User: Which surface does this minibinder cover on its target, an archaeal PqqD family protein?

Target: MLVPPSCIPVRVPCEWSLDGNYGDQTPLMASHGISNRQVVITIQKDFTNIERLLAKLLKAPKSLRRPLDRLNSALWELMDGTRTFDEIVEIMQECYNEDIVPANERCSSSVSQLVELNLVTVNN

Starting binder: SEEDDEEFIDYVRDYYRRYGRYPPVEELREYIPEEDFPEFARLYAVVVAAAAAGVDEEYLYEYVLDYILYSEAGRPFDFEAYRRRQ

The two are predicted to dock like this:
């Protein structure tokens, strides 16, 4: 899926929290509201007995929760409805430099995945 | 039940420890109610596919969870495309 540069990706209203720390929050991160902490989303569904059984088998400590990696956590924090995708990519490039290269492709892939999971909506 | 769940988990983990792979789904039929087996088989196939593709044990649940979320969203789950994004 292509994420248009002028669209405004927005995380759906849901319960989520910050857990742990990926490193020091730079002043640049702070200026954009990026904590540099792990976002953990609480999944809003009634899991079946089979789904819970597999969570136990696979030793999932928080079977109803979806943790995000470092870069997806930052993206999640930026997707508050105030920024176009272009702006998000620019901020990610500024904050993460070579870690996000190629920034447009990686941000697009991540946002597309979150949209496919019904965790983010794309508004124009 | 919790007792049936513990038997299932013990069997699968012992099998994995012994053979380095997850047991065939048909060997697990006796642990899963017949009405639940189709759902189980679909989800378990993701575990087996991820493990066979070399996904570390600590990330297997994330594959299953995302499969569940794709299904809830009415979206097809393309395992190879999903894996490339990870």
């Amino acid at each position: 899926m292509l994420v248009p540069p002028s669209c405004i990706p927005v995380r759906v209203p849901c319960e989520w929290s910050l857990d742990g720390n990926y490193g020091d929050q730079t002043p640049l991160m702070a200026s954009h509201g990026i904590s540099n902490r792990q976002v953990v989303i609480t999944i809003q569904k009634d899991f079946t007995n089979i789904e819970r059984l597999l969570a136990k088998l696979l030793k999932a400590p928080k079977s109803l929760r979806r943790p995000l990696d470092r870069l997806n956590s930052a993206l999640w924090e930026l997707m508050d409805g105030t920024r176009t995708f272009d702006e998000i990519v620019e901020i990610m490039q500024e904050c993460y430099n070579e870690d996000i290269v190629p920034a447009n492709e990686r941000c697009s892939s991540s946002v597309s995945q979150l949209v496919e999971l019904n965790l983010v909506t794309v508004n124009n | 039940s919790e007792e049936d769940d513990e038997e299932f988990i013990d069997y699968v983990r012992d099998y994995y420890r012994r053979y380095g792979r997850y047991p065939p789904v048909e060997e697990l039929r006796e642990y899963i109610p017949e009405e639940d087996f189709p759902e189980f088989a679909r989800l378990y196939a993701v575990v087996v596919a991820a493990a066979a593709a070399g996904v570390d044990e600590e990330y297997l649940y994330e594959y299953v969870l995302d499969y569940i979320l794709y299904s809830e969203a009415g979206r097809p789950f393309d395992f190879e495309a999903y894996r490339r994004r990870q």

Reply: It covers a target helix bearing Ile50, Leu53, Leu54, Leu57 and Leu58, the flanking loops, a strand carrying Arg66, and a second helix with Glu116 and Leu117. All structures and binding changes here are computed predictions, not observations.

User: Changed residues are always the binder's, and the residues they touch are the target's. The starting design is the first parent, the design to beat. Take methionine in place of Tyr61, threonine in place of Ser71 and alanine in place of Arg85. Tyr61, on helix 4, contacts Ala55, Leu58 and Ala60 and hydrogen-bonds to Ser63's backbone. Ser71 has no steady partner, and Arg85 pairs with Glu116. Is that a predicted gain or loss for binding?

Reply: A loss. Met61 reaches Leu54, but the hydrogen bond and Arg85's salt bridge disappear, which may outweigh that.

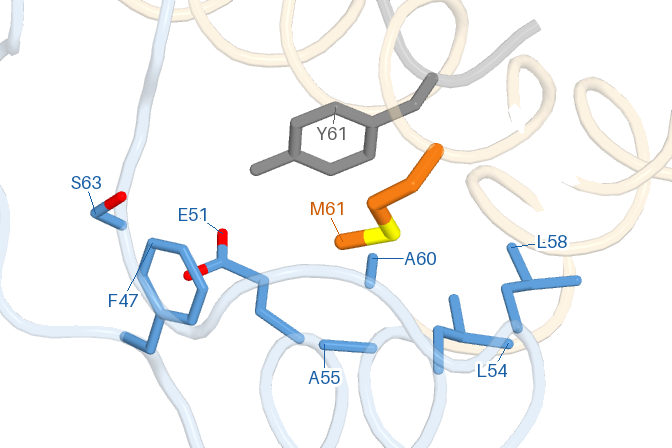
Methionine in place of Tyr61 near target Leu54, Ala55 and Leu58, with the old side chain gray, the new one orange and target residues blue. These views use one predicted model apiece and draw its polar contacts as dashes; the discussion ignores those that don't recur across predictions.

User: Consider tyrosine in place of Arg13, lysine in place of Tyr70, and aspartates in place of Ser71 and Glu72. Arg13, on helix 1, hydrogen-bonds to the backbone of Lys56 and Leu57. Tyr70 touches Glu116 and Leu117, and Glu72 touches Lys45. Does the model see an improvement or a regression?

Reply: A regression. Lys70 and Asp72 form salt bridges, but Asp72 sits near the like-charged Glu51, and Tyr13 keeps only the hydrogen bond to Leu57. Either could contribute.

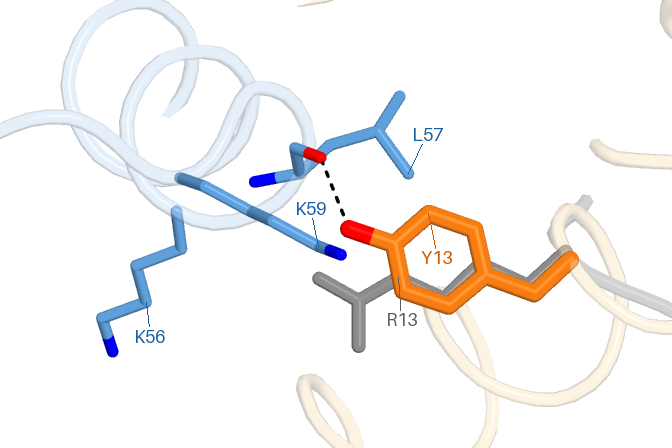
Tyrosine in place of Arg13 beside target Lys56, Leu57 and Lys59.

User: What about glutamine in place of Arg13, valine in place of Leu43 and methionine in place of Gln86? Leu43, on helix 3, rests on Leu54, and the terminal Gln86 grazes Gln113. Is binding predicted to strengthen or weaken?

Reply: To weaken. Val43 and Met86 keep similar contacts, but Gln13 loses the backbone hydrogen bonds. Arginine's reach probably helps it cap the end of the target helix, despite the positive Lys59 nearby.

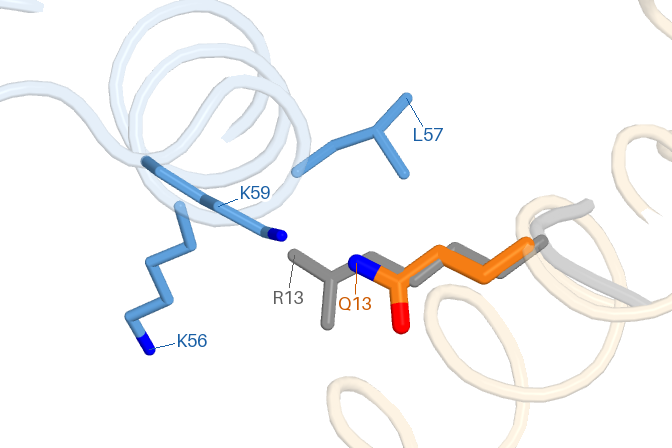
Glutamine in place of Arg13 beside target Lys56, Leu57 and Lys59.

User: Take methionine in place of Phe8, aspartate in place of Glu57, serine in place of Val64 and histidine in place of Arg75. Phe8, on helix 1, covers Leu53 and Leu57. Glu57 and Val64 only brush the target, and the loop residue Arg75 bonds to Glu116's backbone. A computed gain or loss?

Reply: A loss. His75 hydrogen-bonds to Glu116, Met8 touches only Leu53, and the binder shifts position, so no single cause stands out.

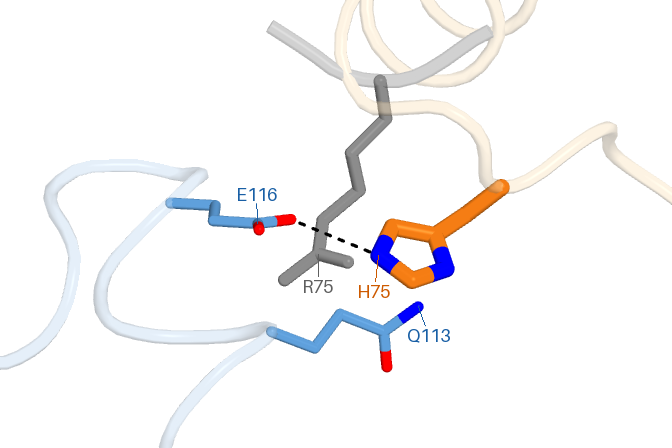
Histidine in place of Arg75 near target Gln113 and Glu116, with the parent overlaid on the new pose.

User: Suppose there are methionines in place of Phe8, Tyr61 and Glu62, and leucine in place of Glu39. Glu39, on helix 3, hydrogen-bonds to Thr48 but lies near the negative Glu51. Glu62 skims Arg66 and Pro67. Is the prediction an improvement or a regression?

Reply: An improvement, and this becomes the parent. Met61 nestles among Phe47, Leu54, Leu58 and Leu64, while Met62 meets Ile43, Leu64 and Arg66. Leu39 has no steady contact but removes a possible repulsion. Met8 and Met61 each appeared in a losing variant, so the benefit may depend on this combination.

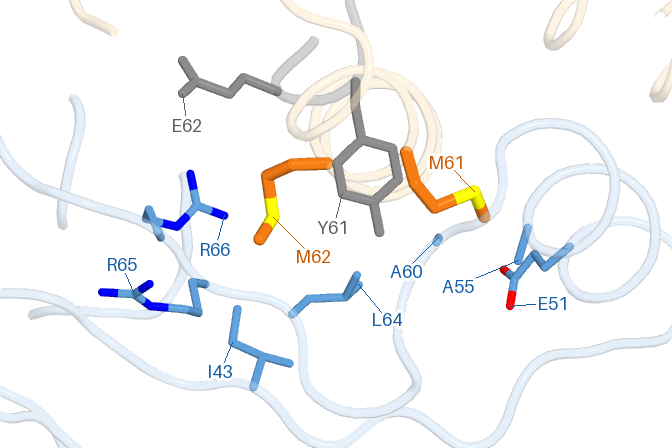
Methionines in place of Tyr61 and Glu62 near target Ile43, Ala55, Leu64 and Arg66.

User: Now phenylalanine in place of Ile9, methionine in place of Phe40 and lysine in place of Tyr59. Ile9 lies against Leu53, Lys56 and Leu57, Phe40 against Leu54, and Tyr59 against Pro67. Stronger or weaker predicted binding?

Reply: Far weaker, and the model cannot place the binder reliably. Disturbing three hydrophobic contacts together may be too much, but there are no trustworthy new contacts to check.

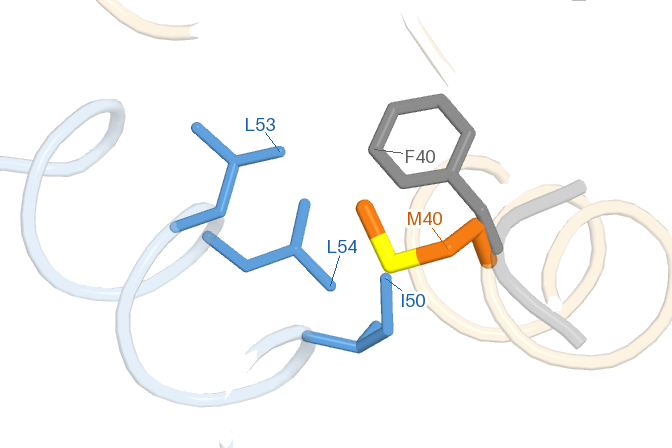
Methionine in place of Phe40 near target Ile50, Leu53 and Leu54, with the variant laid onto the parent's pose.

User: Consider tyrosines in place of Glu6 and Asp36, and isoleucines in place of Val12 and Arg85. In this parent, Glu6 pairs with Lys56, Asp36 touches Ile50, Val12 touches Leu57, and Arg85 hydrogen-bonds to Ser109. An expected gain or loss?

Reply: A large loss, again without a dependable pose. Giving up polar partners or adding bulk might be responsible, but the cause remains open.

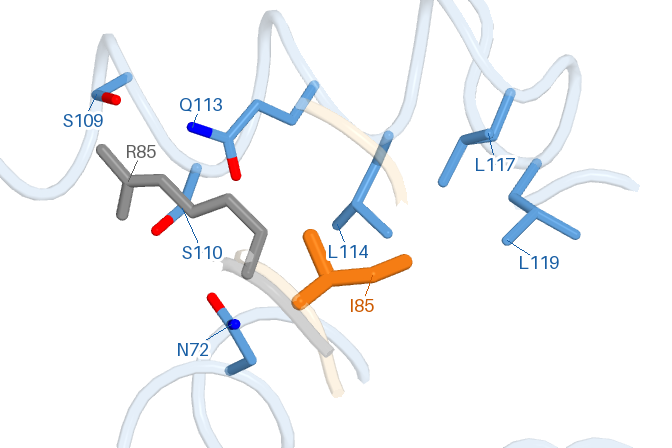
Isoleucine in place of Arg85 near target Ser109, Gln113 and Leu117.

User: What about leucine in place of Asp4, alanine in place of Val12 and valine in place of Ile68? Asp4 has no steady contact, Val12 meets Leu57 from helix 1, and Ile68 meets Glu51 from helix 4. A modelled improvement or regression?

Reply: An improvement, giving a new parent. Leu4 stays off the target, Val68 only grazes Glu51, and Ala12 still touches Leu57. The binder's Tyr22 now reaches Leu57 too, and its Leu39 reaches Ile50. Smaller side chains may let these neighbours settle closer.

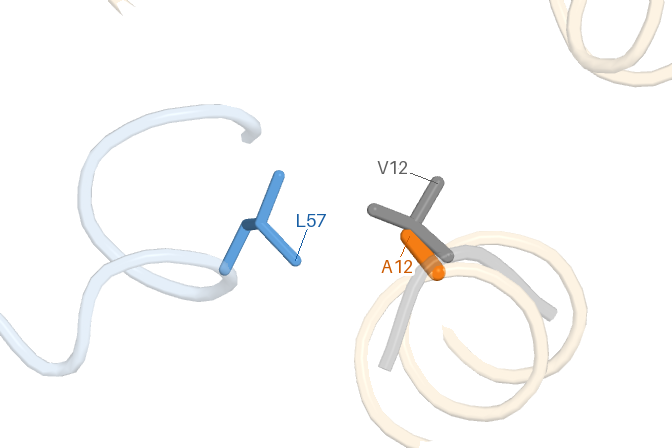
Alanine in place of Val12 against target Leu57.

User: Take methionines in place of Ala12 and Leu39, lysine in place of Leu43 and tyrosine in place of Asp66. The first three touch Leu57, Ile50 and Leu54, respectively. Asp66, on helix 4, forms a salt bridge with Arg66 and touches Leu117. Is binding predicted to strengthen or weaken?

Reply: To weaken greatly. Lys43 pairs with Glu51, and Tyr66 contacts Ile43, Leu64 and Leu117, but the bridge to Arg66 goes and the binder shifts. That lost pairing, or a charge beside the hydrophobic Leu54, could be costly.

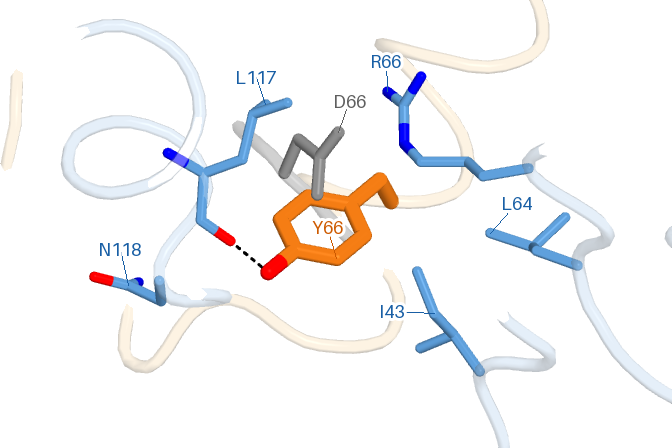
Tyrosine in place of Asp66 near target Ile43, Leu64, Arg66 and Leu117.

User: Next are lysine in place of Tyr59, phenylalanine in place of Met61, isoleucine in place of Leu65 and alanine in place of Arg85. Tyr59 rests on Pro67, and Met61 fills the hollow between Phe47 and Leu58. Leu65 touches Lys45, Phe47, Glu51 and Leu64, and Arg85 touches Gln113. A predicted gain or loss?

Reply: A loss. Phe61 keeps the same partners, but Lys59 leaves Pro67, Ile65 leaves Glu51, and Ala85 hardly reaches Gln113. Thinner packing is a plausible reason.

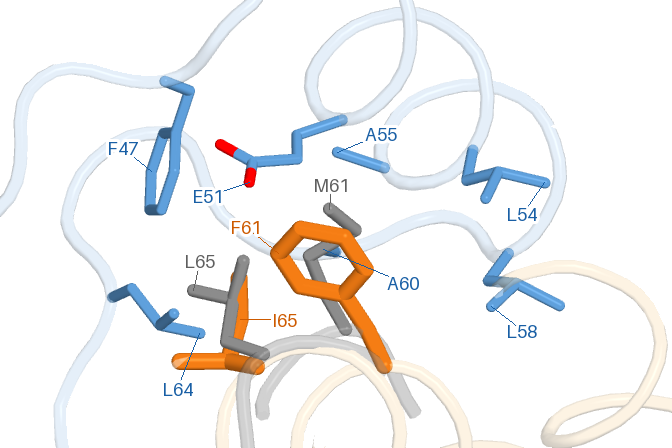
Phenylalanine in place of Met61 and isoleucine in place of Leu65 near target Phe47, Leu54 and Leu64.

User: Suppose we have glutamate in place of Asp66, isoleucine in place of Leu69 and lysine in place of Arg85. Leu69 shares Leu117 with Asp66, while Arg85 lies on Gln113. A computed improvement or regression?

Reply: A large regression. Glu66 keeps the salt bridge but leaves Leu117, Ile69 stays on Leu117, and Lys85 just brushes Gln113. Length may matter as well as charge at position 66, though these modest differences hardly explain the size of the drop.

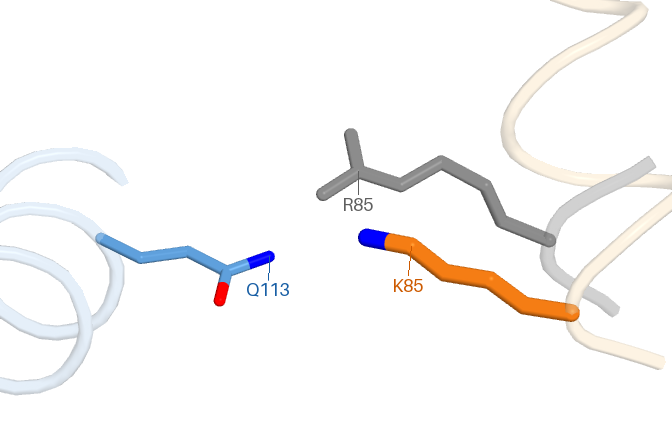
Lysine in place of Arg85 near target Gln113, with the parent overlaid on the new pose.

User: Consider glutamate in place of Asp5, arginine in place of Glu57, isoleucine in place of Leu60 and serine in place of Asp66. Asp5 touches Leu53, Glu57 grazes Leu58, Leu60 rests on Leu58, and Asp66 bridges to Arg66. Should predicted binding strengthen or weaken?

Reply: It weakens sharply. Glu5 pairs with Arg52 and Arg57 bonds to Lys59's backbone, but the binder moves, and Ser66 holds neither Arg66 nor Leu117. Losing aspartate there is again a suspect.

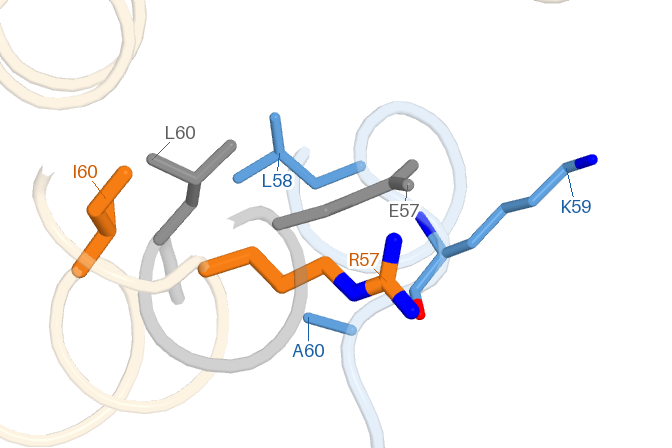
Arginine in place of Glu57 and isoleucine in place of Leu60 near target Leu58, Lys59 and Ala60, with the parent overlaid on the new pose.

User: What about tyrosines in place of Arg13 and Met61, and isoleucine in place of Val55? Arg13 caps the target helix, Met61 sits in its hollow, and the loop residue Val55 has no steady partner. An expected gain or loss?

Reply: A loss. Tyr13 lacks the bond to Lys56. Tyr61 bonds to Glu51's backbone but misses Phe47, so a rigid ring may fit less well than flexible methionine.

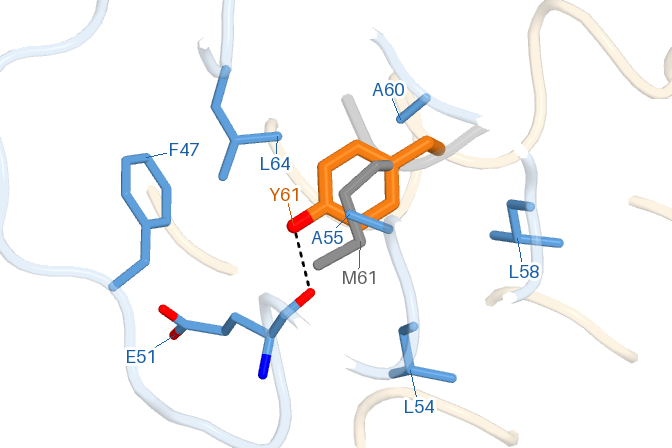
Tyrosine in place of Met61 among target Phe47, Glu51, Leu54 and Leu58.

User: Take glutamine in place of Arg13, isoleucine in place of Leu65 and glycine in place of Val68. Arg13 holds the target's backbone, Leu65 lies by Phe47 and Leu64, and Val68 skims Glu51. A predicted improvement or regression?

Reply: A large regression. Gln13 loses the hydrogen bonds, Ile65 keeps only Lys45 and Phe47, and Gly68 has no steady contact. Glycine may also loosen helix 4.

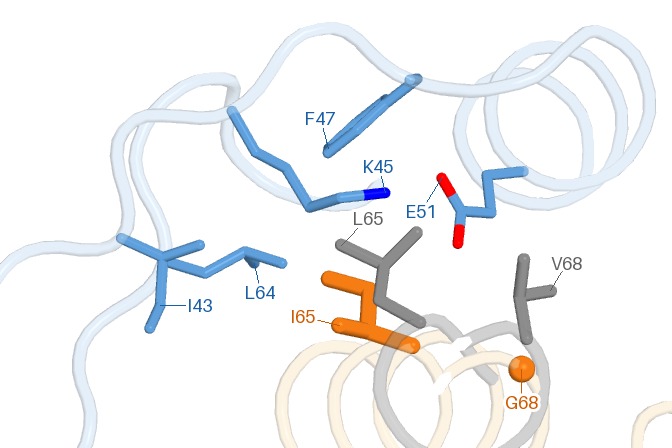
Isoleucine in place of Leu65 and glycine in place of Val68 near target Lys45, Phe47 and Glu51.

User: Now isoleucine in place of Met62, threonine in place of Leu69 and alanine in place of Arg85. Met62 touches Ile43, Leu64 and Arg66, Leu69 touches Leu117, and Arg85 touches Gln113. Is binding predicted to strengthen or weaken?

Reply: To strengthen, making this the parent. Ile62 keeps Ile43 and Leu64, and Thr69 and Ala85 keep their partners. The binder's Tyr70 gains Leu117 and its Tyr22 gains Leu58, perhaps reflecting a snugger fit. Ala85 also appeared in losing variants, so it earns no separate credit.

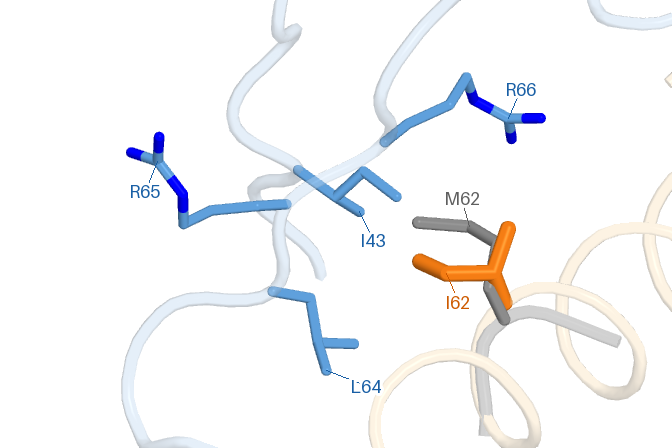
Isoleucine in place of Met62 near target Ile43, Leu64 and Arg66.

User: Consider methionines in place of Leu39 and Leu60, and glutamine in place of Asp66. The leucines rest on Ile50 and Leu58, and Asp66 holds Arg66 and Leu117. A computed gain or loss?

Reply: A large loss. Both methionines keep those contacts, but neutral Gln66 loses the salt bridge and hardly meets Leu117, making it the likeliest cause.

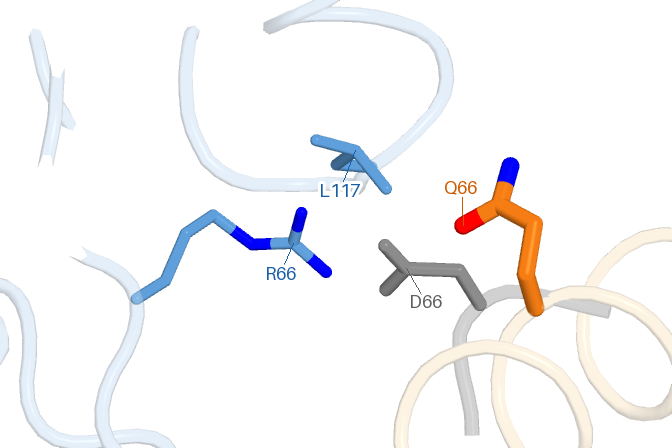
Glutamine in place of Asp66 near target Arg66 and Leu117.

User: Which design comes out best?

Reply: The parent carrying Ile62, Thr69 and Ala85, which also inherits Leu4, Met8, Ala12, Leu39, Met61 and Val68. It is predicted to bind far better than the start, with a confidently modelled interface.

Final binder: SEELDEEMIDYARDYYRRYGRYPPVEELREYIPEEDFPLFARLYAVVVAAAAAGVDEEYLMIYVLDYVTYSEAGRPFDFEAYRRAQ

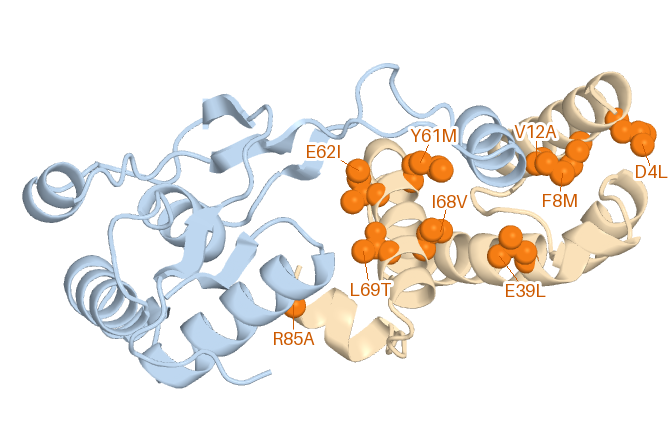
The final complex, with the target pale blue, the binder pale orange and side chains that differ from the start as orange spheres.

User: What does this target want from a binder?

Reply: Changes always came in groups, so single positions are inferences. The predictions favor hydrophobic cover for the target helix from Ile50 to Leu58, supplied by the binder's Met8, Ile9, Tyr22, Leu39, Phe40, Leu43 and Leu60, with a small residue at 12. On helix 4, they favor flexible methionine at 61 together with a hydrophobic residue at 62, leucine at 65, and tyrosines at 59 and 70 facing target Pro67 and Leu117.

Two polar binder residues appear important. Arg13 bonds to the backbone at the target helix's end, and Asp66 both pairs with target Arg66 and touches Leu117. Every variant replacing Arg13 fares worse, and every one replacing Asp66 far worse. The predictions also argue against bulk at 12, lysine at 43 or 59, glycine at 68, and trading a close fit for extra salt bridges.